The target is a cupin type-2 domain-containing protein from Verrucomicrobiota.

Target sequence, whose residues carry no prefix: MSFLNLEQLPFVGMSYEFAGEKQGAPFSAYIVTAKPGQGPPLHTHPYVEVAFTLEGCATITVGEETHEVNDGGIVVIPANTPHRFVNTGDATLRQIGIHASPRFIQTNLA

Starting antibody Fv, numbered sequentially along its heavy (H:) and light (L:) chains: VH: QVQLVQSGAEVKKPGASVKVSCKASGYIYEYMLIHWVRQAPGQGLEWMGYIRLSDGKTKYNEKFKGKATMTSDTSASTAYMELSSLRSDDTAVYYCARIKGPGFMGWAYWGQGTTVTVSS VL: DIVMTQSPSTLSASVGDRVTITCKASQSIDKDVAWYQQKPGKAPKLLISDASTLQSGVPSRFSGSGSGTEFTLTISSLQPDDFATYFCQQHYSTPYTFGQGTKLEIK

This is the structural model for those sequences.
Amino acid sequence: MSFLNLEQLPFVGMSYEFAGEKQGAPFSAYIVTAKPGQGPPLHTHPYVEVAFTLEGCATITVGEETHEVNDGGIVVIPANTPHRFVNTGDATLRQIGIHASPRFIQTNLA
Amino acid sequence: QVQLVQSGAEVKKPGASVKVSCKASGYIYEYMLIHWVRQAPGQGLEWMGYIRLSDGKTKYNEKFKGKATMTSDTSASTAYMELSSLRSDDTAVYYCARIKGPGFMGWAYWGQGTTVTVSS
Amino acid sequence: DIVMTQSPSTLSASVGDRVTITCKASQSIDKDVAWYQQKPGKAPKLLISDASTLQSGVPSRFSGSGSGTEFTLTISSLQPDDFATYFCQQHYSTPYTFGQGTKLEIK
Repeated sequence: MSFLNLEQLPFVGMSYEFAGEKQGAPFSAYIVTAKPGQGPPLHTHPYVEVAFTLEGCATITVGEETHEVNDGGIVVIPANTPHRFVNTGDATLRQIGIHASPRFIQTNLA
Repeated sequence: QVQLVQSGAEVKKPGASVKVSCKASGYIYEYMLIHWVRQAPGQGLEWMGYIRLSDGKTKYNEKFKGKATMTSDTSASTAYMELSSLRSDDTAVYYCARIKGPGFMGWAYWGQGTTVTVSS
Repeated sequence: DIVMTQSPSTLSASVGDRVTITCKASQSIDKDVAWYQQKPGKAPKLLISDASTLQSGVPSRFSGSGSGTEFTLTISSLQPDDFATYFCQQHYSTPYTFGQGTKLEIK
């Protein structure tokens, strides 16, 4: 399938899921539309993730560091590194999380 | 329980400035934002920007940069908006507003509004 | 900026009528629309968030629907208390913008 719209992707929790294995791509992505206070639990992936904040305000924890990011923020999350984010704004947080794997693989820590 | 209480009406001459306050009470949380909204007489609503009450972080609607300056007093749970170089077309009701809390969208709580009248 | 266009600008109706107010966004905004009621001299009151989520304390005769670019507010059986001005607002991206308003008047 060469042309897609977000509404054709599964929506799970707070994100549209682009599963690269289903689309013939070498990566996967979450297109995040989180409400205020939403975010995943602390978790890891066996691959790198890069998160691009497009609109809103998020507090992101990577390892032992916690930072606030806004529009244009880019966070590189190394493989096997505990991380999470939370929408600390009061409108929809929009992010793209690129996972360096055609399959989503997640280990929740909490 | 949650309240936003604004300062009283102001009458100003062109060229003056005015500072409107919005005191928050009840449930307040660390990353809470206070939005400012303008309504000119007989007109619709315009979002001016927001300020985070806890640390004073702001985001402005570009239309109001240079006109409005938002500040906060964290210990008093109060947000302020100062309008500078007032003109007659700054005459409006100015509201503060916020969401109910984490997990909610839309501005469930509003101040009573502050009427600013600019006349010579 | 995302432009929110409401229709109609004025709506005359009688108690008991079903009324519908429409709001169109200049781009897709998912379901990020709120509806407010405002009476003269009063602050706006939030009725609906996320296009269709009814706020606590708002009568069930109010409902919202839509996604993408077109949204509606419906009052199923108009009551005297419902005569007011209604605004839609997008909460998709800054600057947050409102429709121009719909004045609902008694016929």

All structures and binding effects here come from computation, not measurement.

Q: L:Tyr92 in CDR-L3 rests against the target's Arg94 and hydrogen-bonds to it through its own backbone. Is predicted binding impaired by the swap L:Y92Q?

A: Yes, it is impaired relative to the starting design, which remains the parent. The variant has no reliable pose, so its contacts are unknown. Glutamine may be a poor substitute for the ring's broad packing surface.

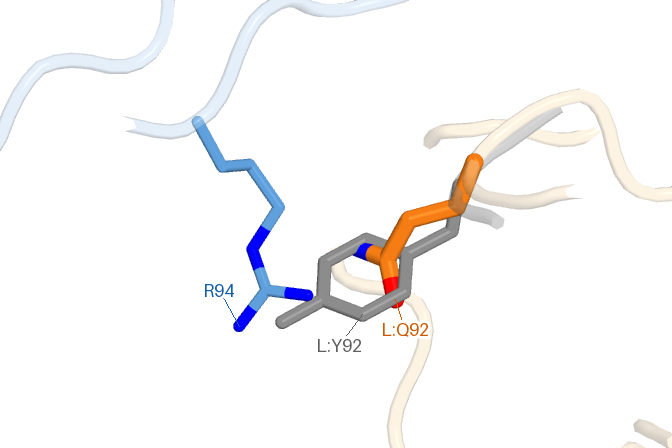
L:Y92Q beside Arg94, with the old side chain gray, the new one orange and the target blue. Throughout, dashed lines are the polar contacts of just the one model drawn; only those that persist from model to model count as bonds in the text.

Q: H:Leu33 in CDR-H1 lies against Gly89 and Asp90 in a target loop. What does H:L33Y do to the interaction?

A: It tightens the modelled interaction, and this variant becomes the parent. Tyrosine keeps both contacts and adds a hydrogen bond to the Thr88 backbone. Nearby, H:Arg52 also bonds to that backbone, H:Tyr50 meets Asp90, and L:Tyr96 replaces H:His35 as a hydrogen-bond partner of Asp90. The ring probably covers the loop while giving its hydroxyl the reach to anchor there.

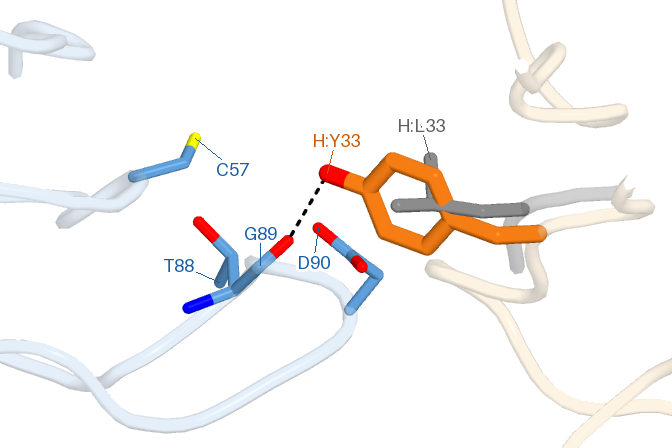
H:L33Y with the target's Cys57, Thr88, Gly89 and Asp90.

Q: H:Phe104 in CDR-H3 only grazes Pro36. Up, down or flat: how does H:F104I affect predicted binding?

A: Down, by a lot. No dependable pose emerges, and so faint a contact does not explain the loss. Phenylalanine may support the shape of CDR-H3 in a way that branched isoleucine cannot.

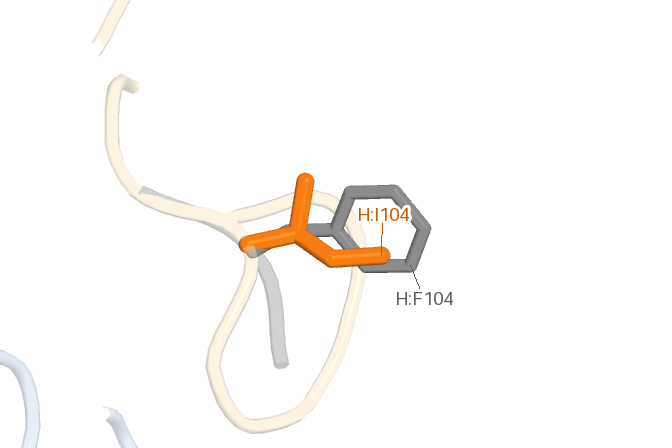
H:F104I laid onto the parent's pose, with no target residue close enough to draw.

Q: L:Tyr92 still has its packing and backbone hydrogen bond with Arg94. Suppose L:Y92L were present. Would the antibody become a poorer binder?

A: No, it is predicted to be about as good as before, and the parent stays. Leucine gives up Arg94 and settles against Glu55. An aromatic ring seems dispensable here if another side chain supplies enough nonpolar surface.

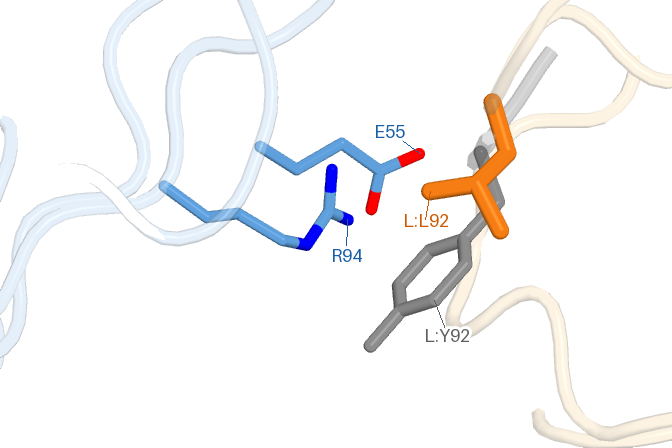
L:Y92L with the target's Glu55 and Arg94.

Q: L:Asp32 in CDR-L1 forms a hydrogen bond with Thr92 and a salt bridge with Arg94. Is binding impaired by L:D32Y?

A: Yes, the prediction is severely impaired. Tyrosine loses both links and touches Pro41 in a shifted pose. H:Tyr33 loses its bond to Thr88, while H:His35 and H:Tyr50 come away from Asp90. Replacing a small acid with a bulky neutral ring probably both removes an anchor and displaces the antibody.

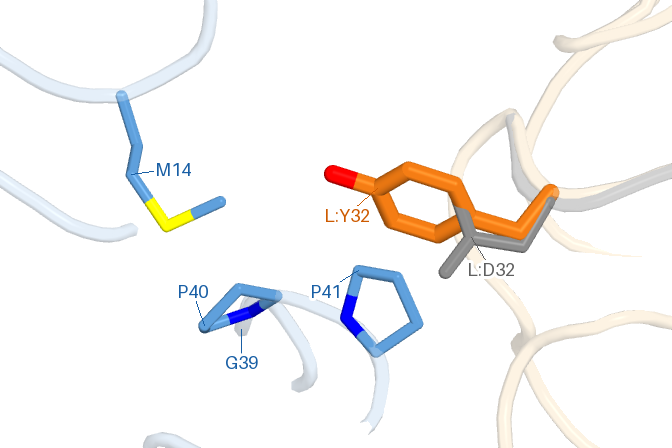
L:D32Y with the target's Met14, Gly39, Pro40 and Pro41, the parent laid onto the new pose.

Q: H:Phe104 makes only glancing contact with Pro36. What does H:F104M do to the interaction?

A: It loosens the computed interaction. Methionine brushes Pro36 just as lightly, so target contacts again offer no explanation. With two nonpolar replacements faring worse, the ring's shape may matter more than its greasiness.

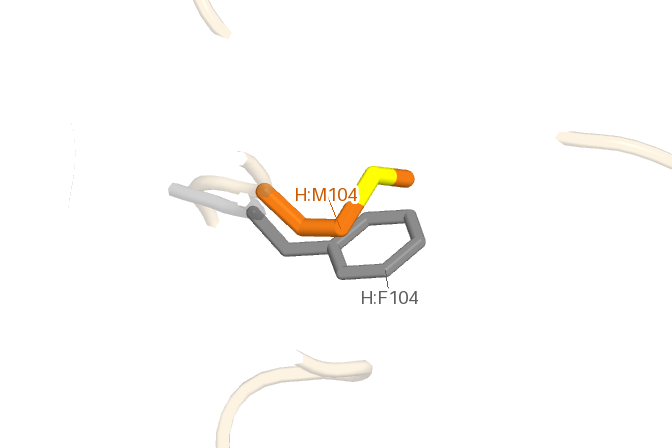
H:F104M, with no target residue near enough to be shown.

Q: H:Tyr33 bonds to the Thr88 backbone and covers Gly89 and Asp90, H:Pro102 in CDR-H3 skims Pro36 and Gly37, and L:Tyr96 in CDR-L3 touches and hydrogen-bonds to Asp90. Up, down or flat: how do H:Y33N, H:P102T and L:Y96L together affect binding?

A: Down, in the prediction. H:Asn33 bonds to the Thr88 backbone and Asp90 but leaves Gly89, H:Thr102 presses on Gly37, and L:Leu96 scarcely reaches Ala91. H:Tyr50 also parts from Asp90. Thinner aromatic cover around Asp90 may be the cost, though no single swap can be blamed.

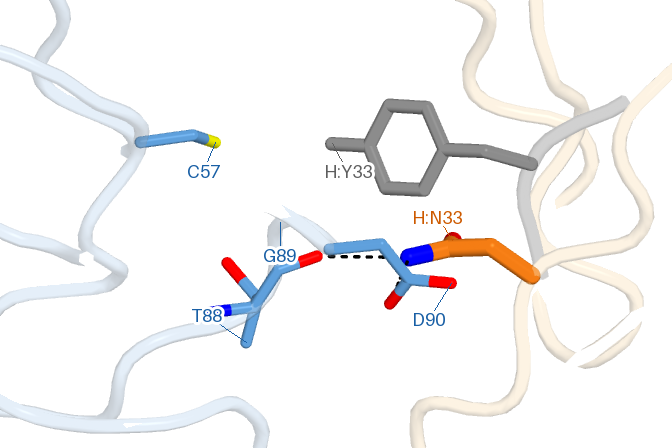
H:Y33N with the target's Cys57, Thr88, Gly89 and Asp90.

Q: Suppose H:Y33R alone replaced the tyrosine that lies along Thr88, Gly89 and Asp90. Would the antibody become a poorer binder?

A: Yes, it is expected to be a far poorer one. Arginine keeps the Thr88 backbone bond and even forms a salt bridge with Asp90, but the ring's packing disappears. So do the H:Tyr50 contact with Asp90 and the H:Arg52 bond to Thr88. This loop appears to value a snug ring above an opposite charge.

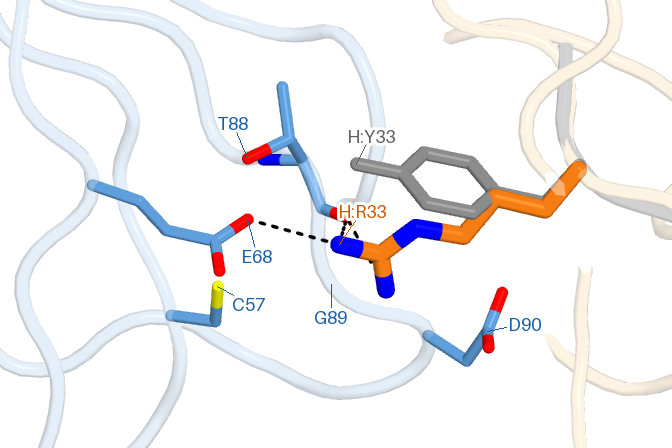
H:Y33R with the target's Cys57, Glu68, Thr88, Gly89 and Asp90, the parent laid onto the new pose.

Q: H:Met105 in CDR-H3 nestles among Lys35, Pro36, Ala91 and Thr92. Is binding impaired by H:M105L?

A: Not at all; predicted binding is enhanced, and the swap joins H:Y33 in the parent. Leucine keeps all those contacts except Thr92. H:His35 trades packing for a hydrogen bond with Asp90, while H:Tyr50 leaves Asp90 and H:Arg52 releases Thr88. The contacts alone do not explain the gain, but a compact, less flexible side chain may be cheaper to hold between these two target loops.

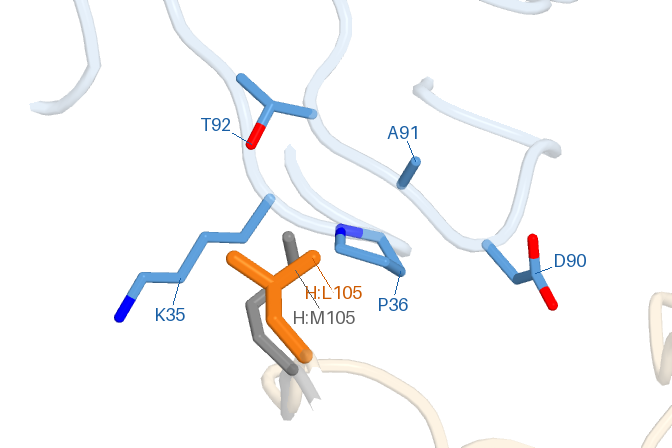
H:M105L with the target's Lys35, Pro36, Asp90, Ala91 and Thr92.

Q: H:Tyr33 spans Thr88 to Asp90, H:Leu105 touches Lys35, Pro36 and Ala91, and L:Tyr92 leans on Arg94. What does combining H:Y33R, H:L105M and L:Y92F do to the interaction?

A: It greatly loosens the predicted interaction, leaving no trustworthy pose. Arginine at H:33 and methionine at H:105 are each the weaker choice in single comparisons, so they plausibly contribute. The effect of L:Phe92 cannot be separated.

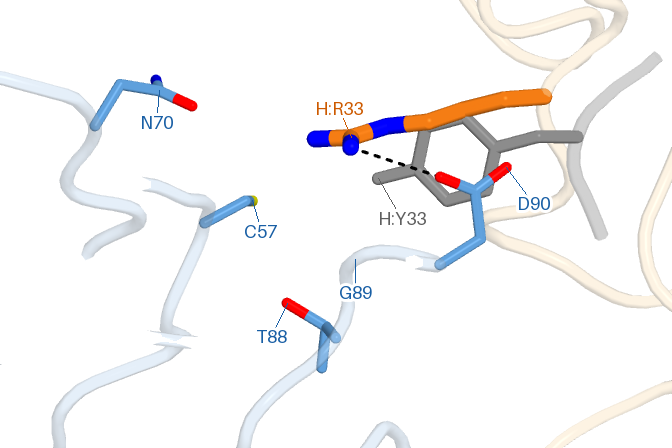
H:Y33R with the target's Cys57, Asn70, Thr88, Gly89 and Asp90.

Q: The ring of L:Tyr92 is again in place, with this residue packed against Arg94. Up, down or flat: how does L:Y92N affect computed binding?

A: Down. Asparagine hardly reaches Glu55 or Arg94, and a salt bridge gained between H:Lys59 and Asp71 does not compensate. Like glutamine, it probably offers too little nonpolar surface to these strand residues.

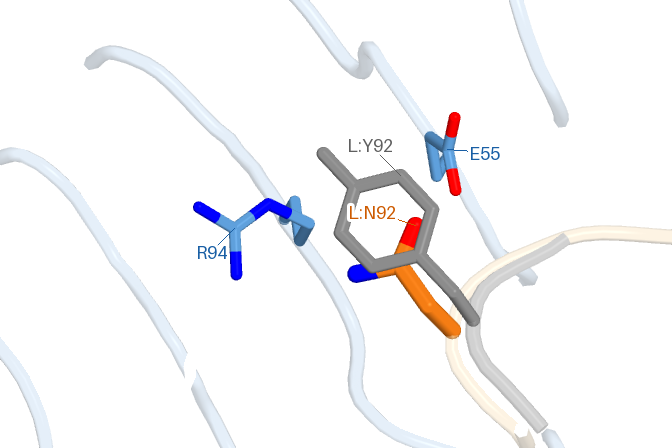
L:Y92N with the target's Glu55 and Arg94.

Q: H:Leu105 sits against Lys35, Pro36 and Ala91, while Arg94 pairs with L:Asp32 and touches L:Tyr92. Suppose H:L105F, L:D32M and L:Y92L were present. Would the antibody become a poorer binder?

A: Yes, a much poorer one by prediction, with a pose too uncertain to read. L:Y92L alone is tolerated in an earlier parent, so suspicion falls on the lost charge at L:32 or crowding at H:105, although neither is isolated here.

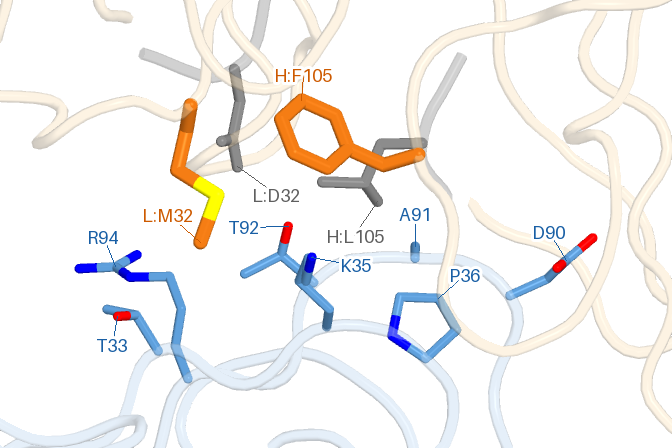
H:L105F and L:D32M with target residues including Lys35, Pro36, Ala91, Thr92 and Arg94.

Q: L:Tyr92 lies against the positively charged Arg94. Is binding impaired by L:Y92K?

A: No, modelled binding is preserved, and the parent is unchanged. Lysine stretches along Glu55 and forms a salt bridge with it, but also brings its charge close to Arg94. Attraction and repulsion may roughly cancel, while its long carbon chain supplies packing.

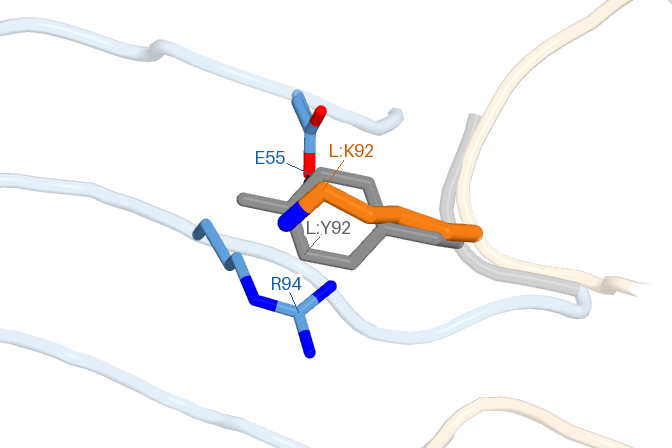
L:Y92K with the target's Glu55 and Arg94.

Q: H:Ile99 in CDR-H3 contacts Pro36 and Asp90 in the current parent. What does H:I99K do to the interaction?

A: It sharply loosens the predicted interaction. Lysine forms a salt bridge with Asp90 and a hydrogen bond to its backbone, yet loses Pro36. Stripping water from a charge inside the interface probably costs more than these bonds return.

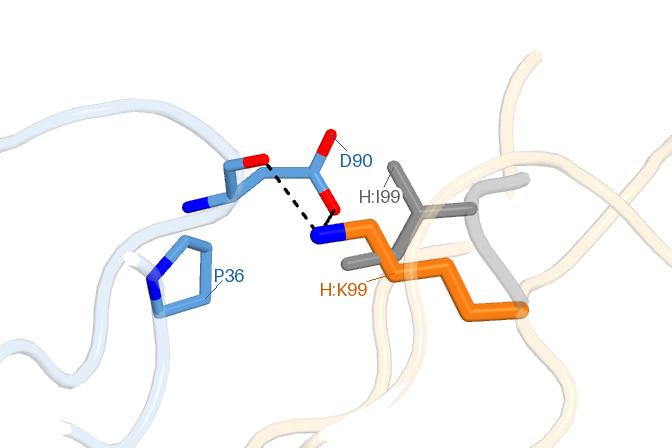
H:I99K with the target's Pro36 and Asp90.

Q: H:Asp55 in CDR-H2 has no consistent target partner, H:Ile99 touches Pro36 and Asp90, and L:Asp30 in CDR-L1 forms a salt bridge with Arg94. Up, down or flat: how do H:D55K, H:I99R and L:D30Y together affect predicted binding?

A: Down, steeply, and the variant cannot be placed reliably on the target. A positive charge at H:99 is a plausible cause, given the lysine result, but the other swaps may contribute.

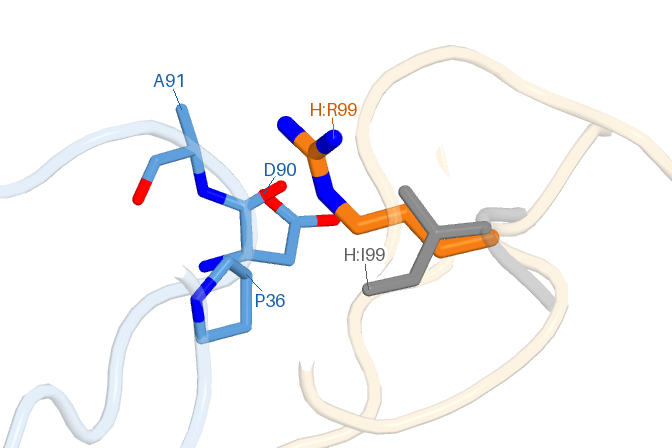
H:I99R laid onto the parent's pose, with the target's Pro36, Asp90 and Ala91.

Q: H:Ile99 meets Pro36 and Asp90, while L:Asp30 pairs with Arg94 and L:Tyr92 rests on it. Suppose H:I99L, L:D30Y and L:Y92K were present. Would the antibody become a poorer binder?

A: No, it is predicted to be a better one, and all three swaps enter the parent. H:Leu99 keeps Pro36, L:Tyr30 lies against Arg94, and L:Lys92 forms a salt bridge with Glu55. H:His35 and H:Tyr50 pack against Asp90 again, the histidine giving up its hydrogen bond, and H:Arg52 regains Thr88. L:Tyr30 may take over the covering of Arg94 while lysine serves Glu55, but the credit belongs to the combination.

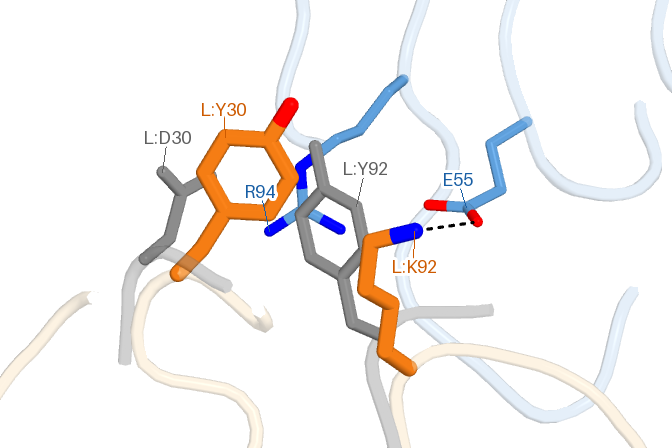
L:Y92K and L:D30Y with the target's Glu55 and Arg94.

Q: L:Tyr96 presses against Asp90 and hydrogen-bonds to it. Is binding impaired by L:Y96F?

A: No, predicted binding is preserved, and the parent keeps its tyrosine. Phenylalanine contacts Ala91 instead. Asp90 loses H:Tyr50 but gains packing from H:Leu99 and a hydrogen bond from H:His35, which may make up for the missing hydroxyl.

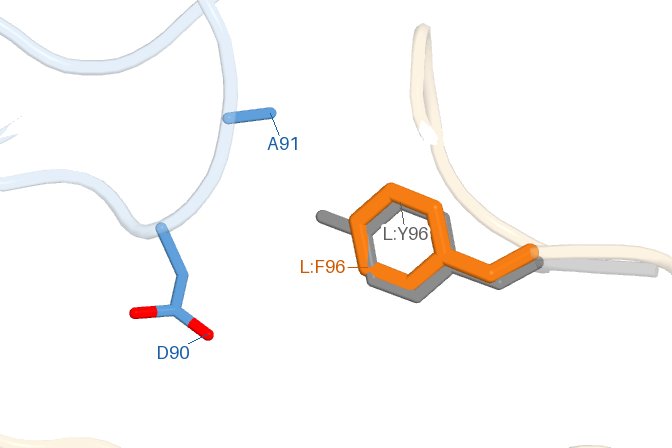
L:Y96F with the target's Asp90 and Ala91.

The best design overall carries H:L33Y, H:I99L, H:M105L, L:D30Y and L:Y92K. It has a confidently modelled interface and is predicted to bind far better than the start.

Final sequence: VH: QVQLVQSGAEVKKPGASVKVSCKASGYIYEYMYIHWVRQAPGQGLEWMGYIRLSDGKTKYNEKFKGKATMTSDTSASTAYMELSSLRSDDTAVYYCARLKGPGFLGWAYWGQGTTVTVSS VL: DIVMTQSPSTLSASVGDRVTITCKASQSIYKDVAWYQQKPGKAPKLLISDASTLQSGVPSRFSGSGSGTEFTLTISSLQPDDFATYFCQQHKSTPYTFGQGTKLEIK

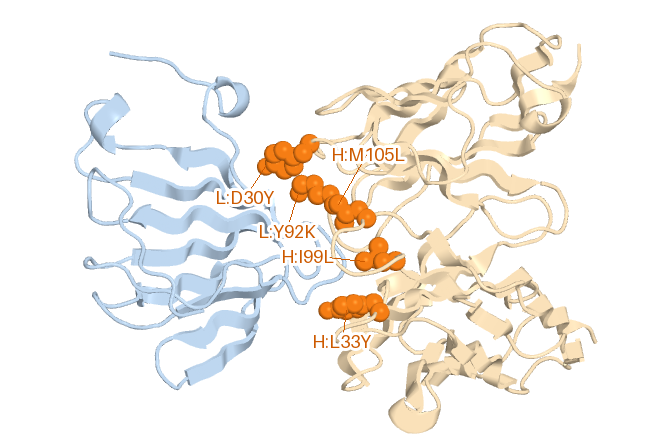
The whole final complex, with the target pale blue, the antibody pale orange and the side chains that differ from the start as orange spheres.

Against this target, the predictions favor aromatic cover over the loop from Thr88 to Asp90. Tyrosine at H:33 supplies both packing and a backbone hydrogen bond, supported by H:Tyr31, H:His35, H:Tyr50 and either tyrosine or phenylalanine at L:96. Around Pro36, which bonds backbone to backbone with H:Gly103, they favor compact nonpolar side chains: leucine at H:105 and leucine or isoleucine at H:99. Phenylalanine is preferred at H:104 despite its faint contact.

The favored salt bridges flank that core: L:Asp32 with Arg94, L:Lys92 with Glu55 and, though never varied, L:Asp50 with Lys35 and both H:Arg52 and H:Lys57 with Glu68. Position L:92 accepts tyrosine, leucine or lysine, with lysine doing best alongside L:Tyr30 and H:Leu99. The predictions disfavor amides at L:92, a bulky neutral replacement for L:Asp32, and positive charges at H:33 or H:99, even when these pair with Asp90.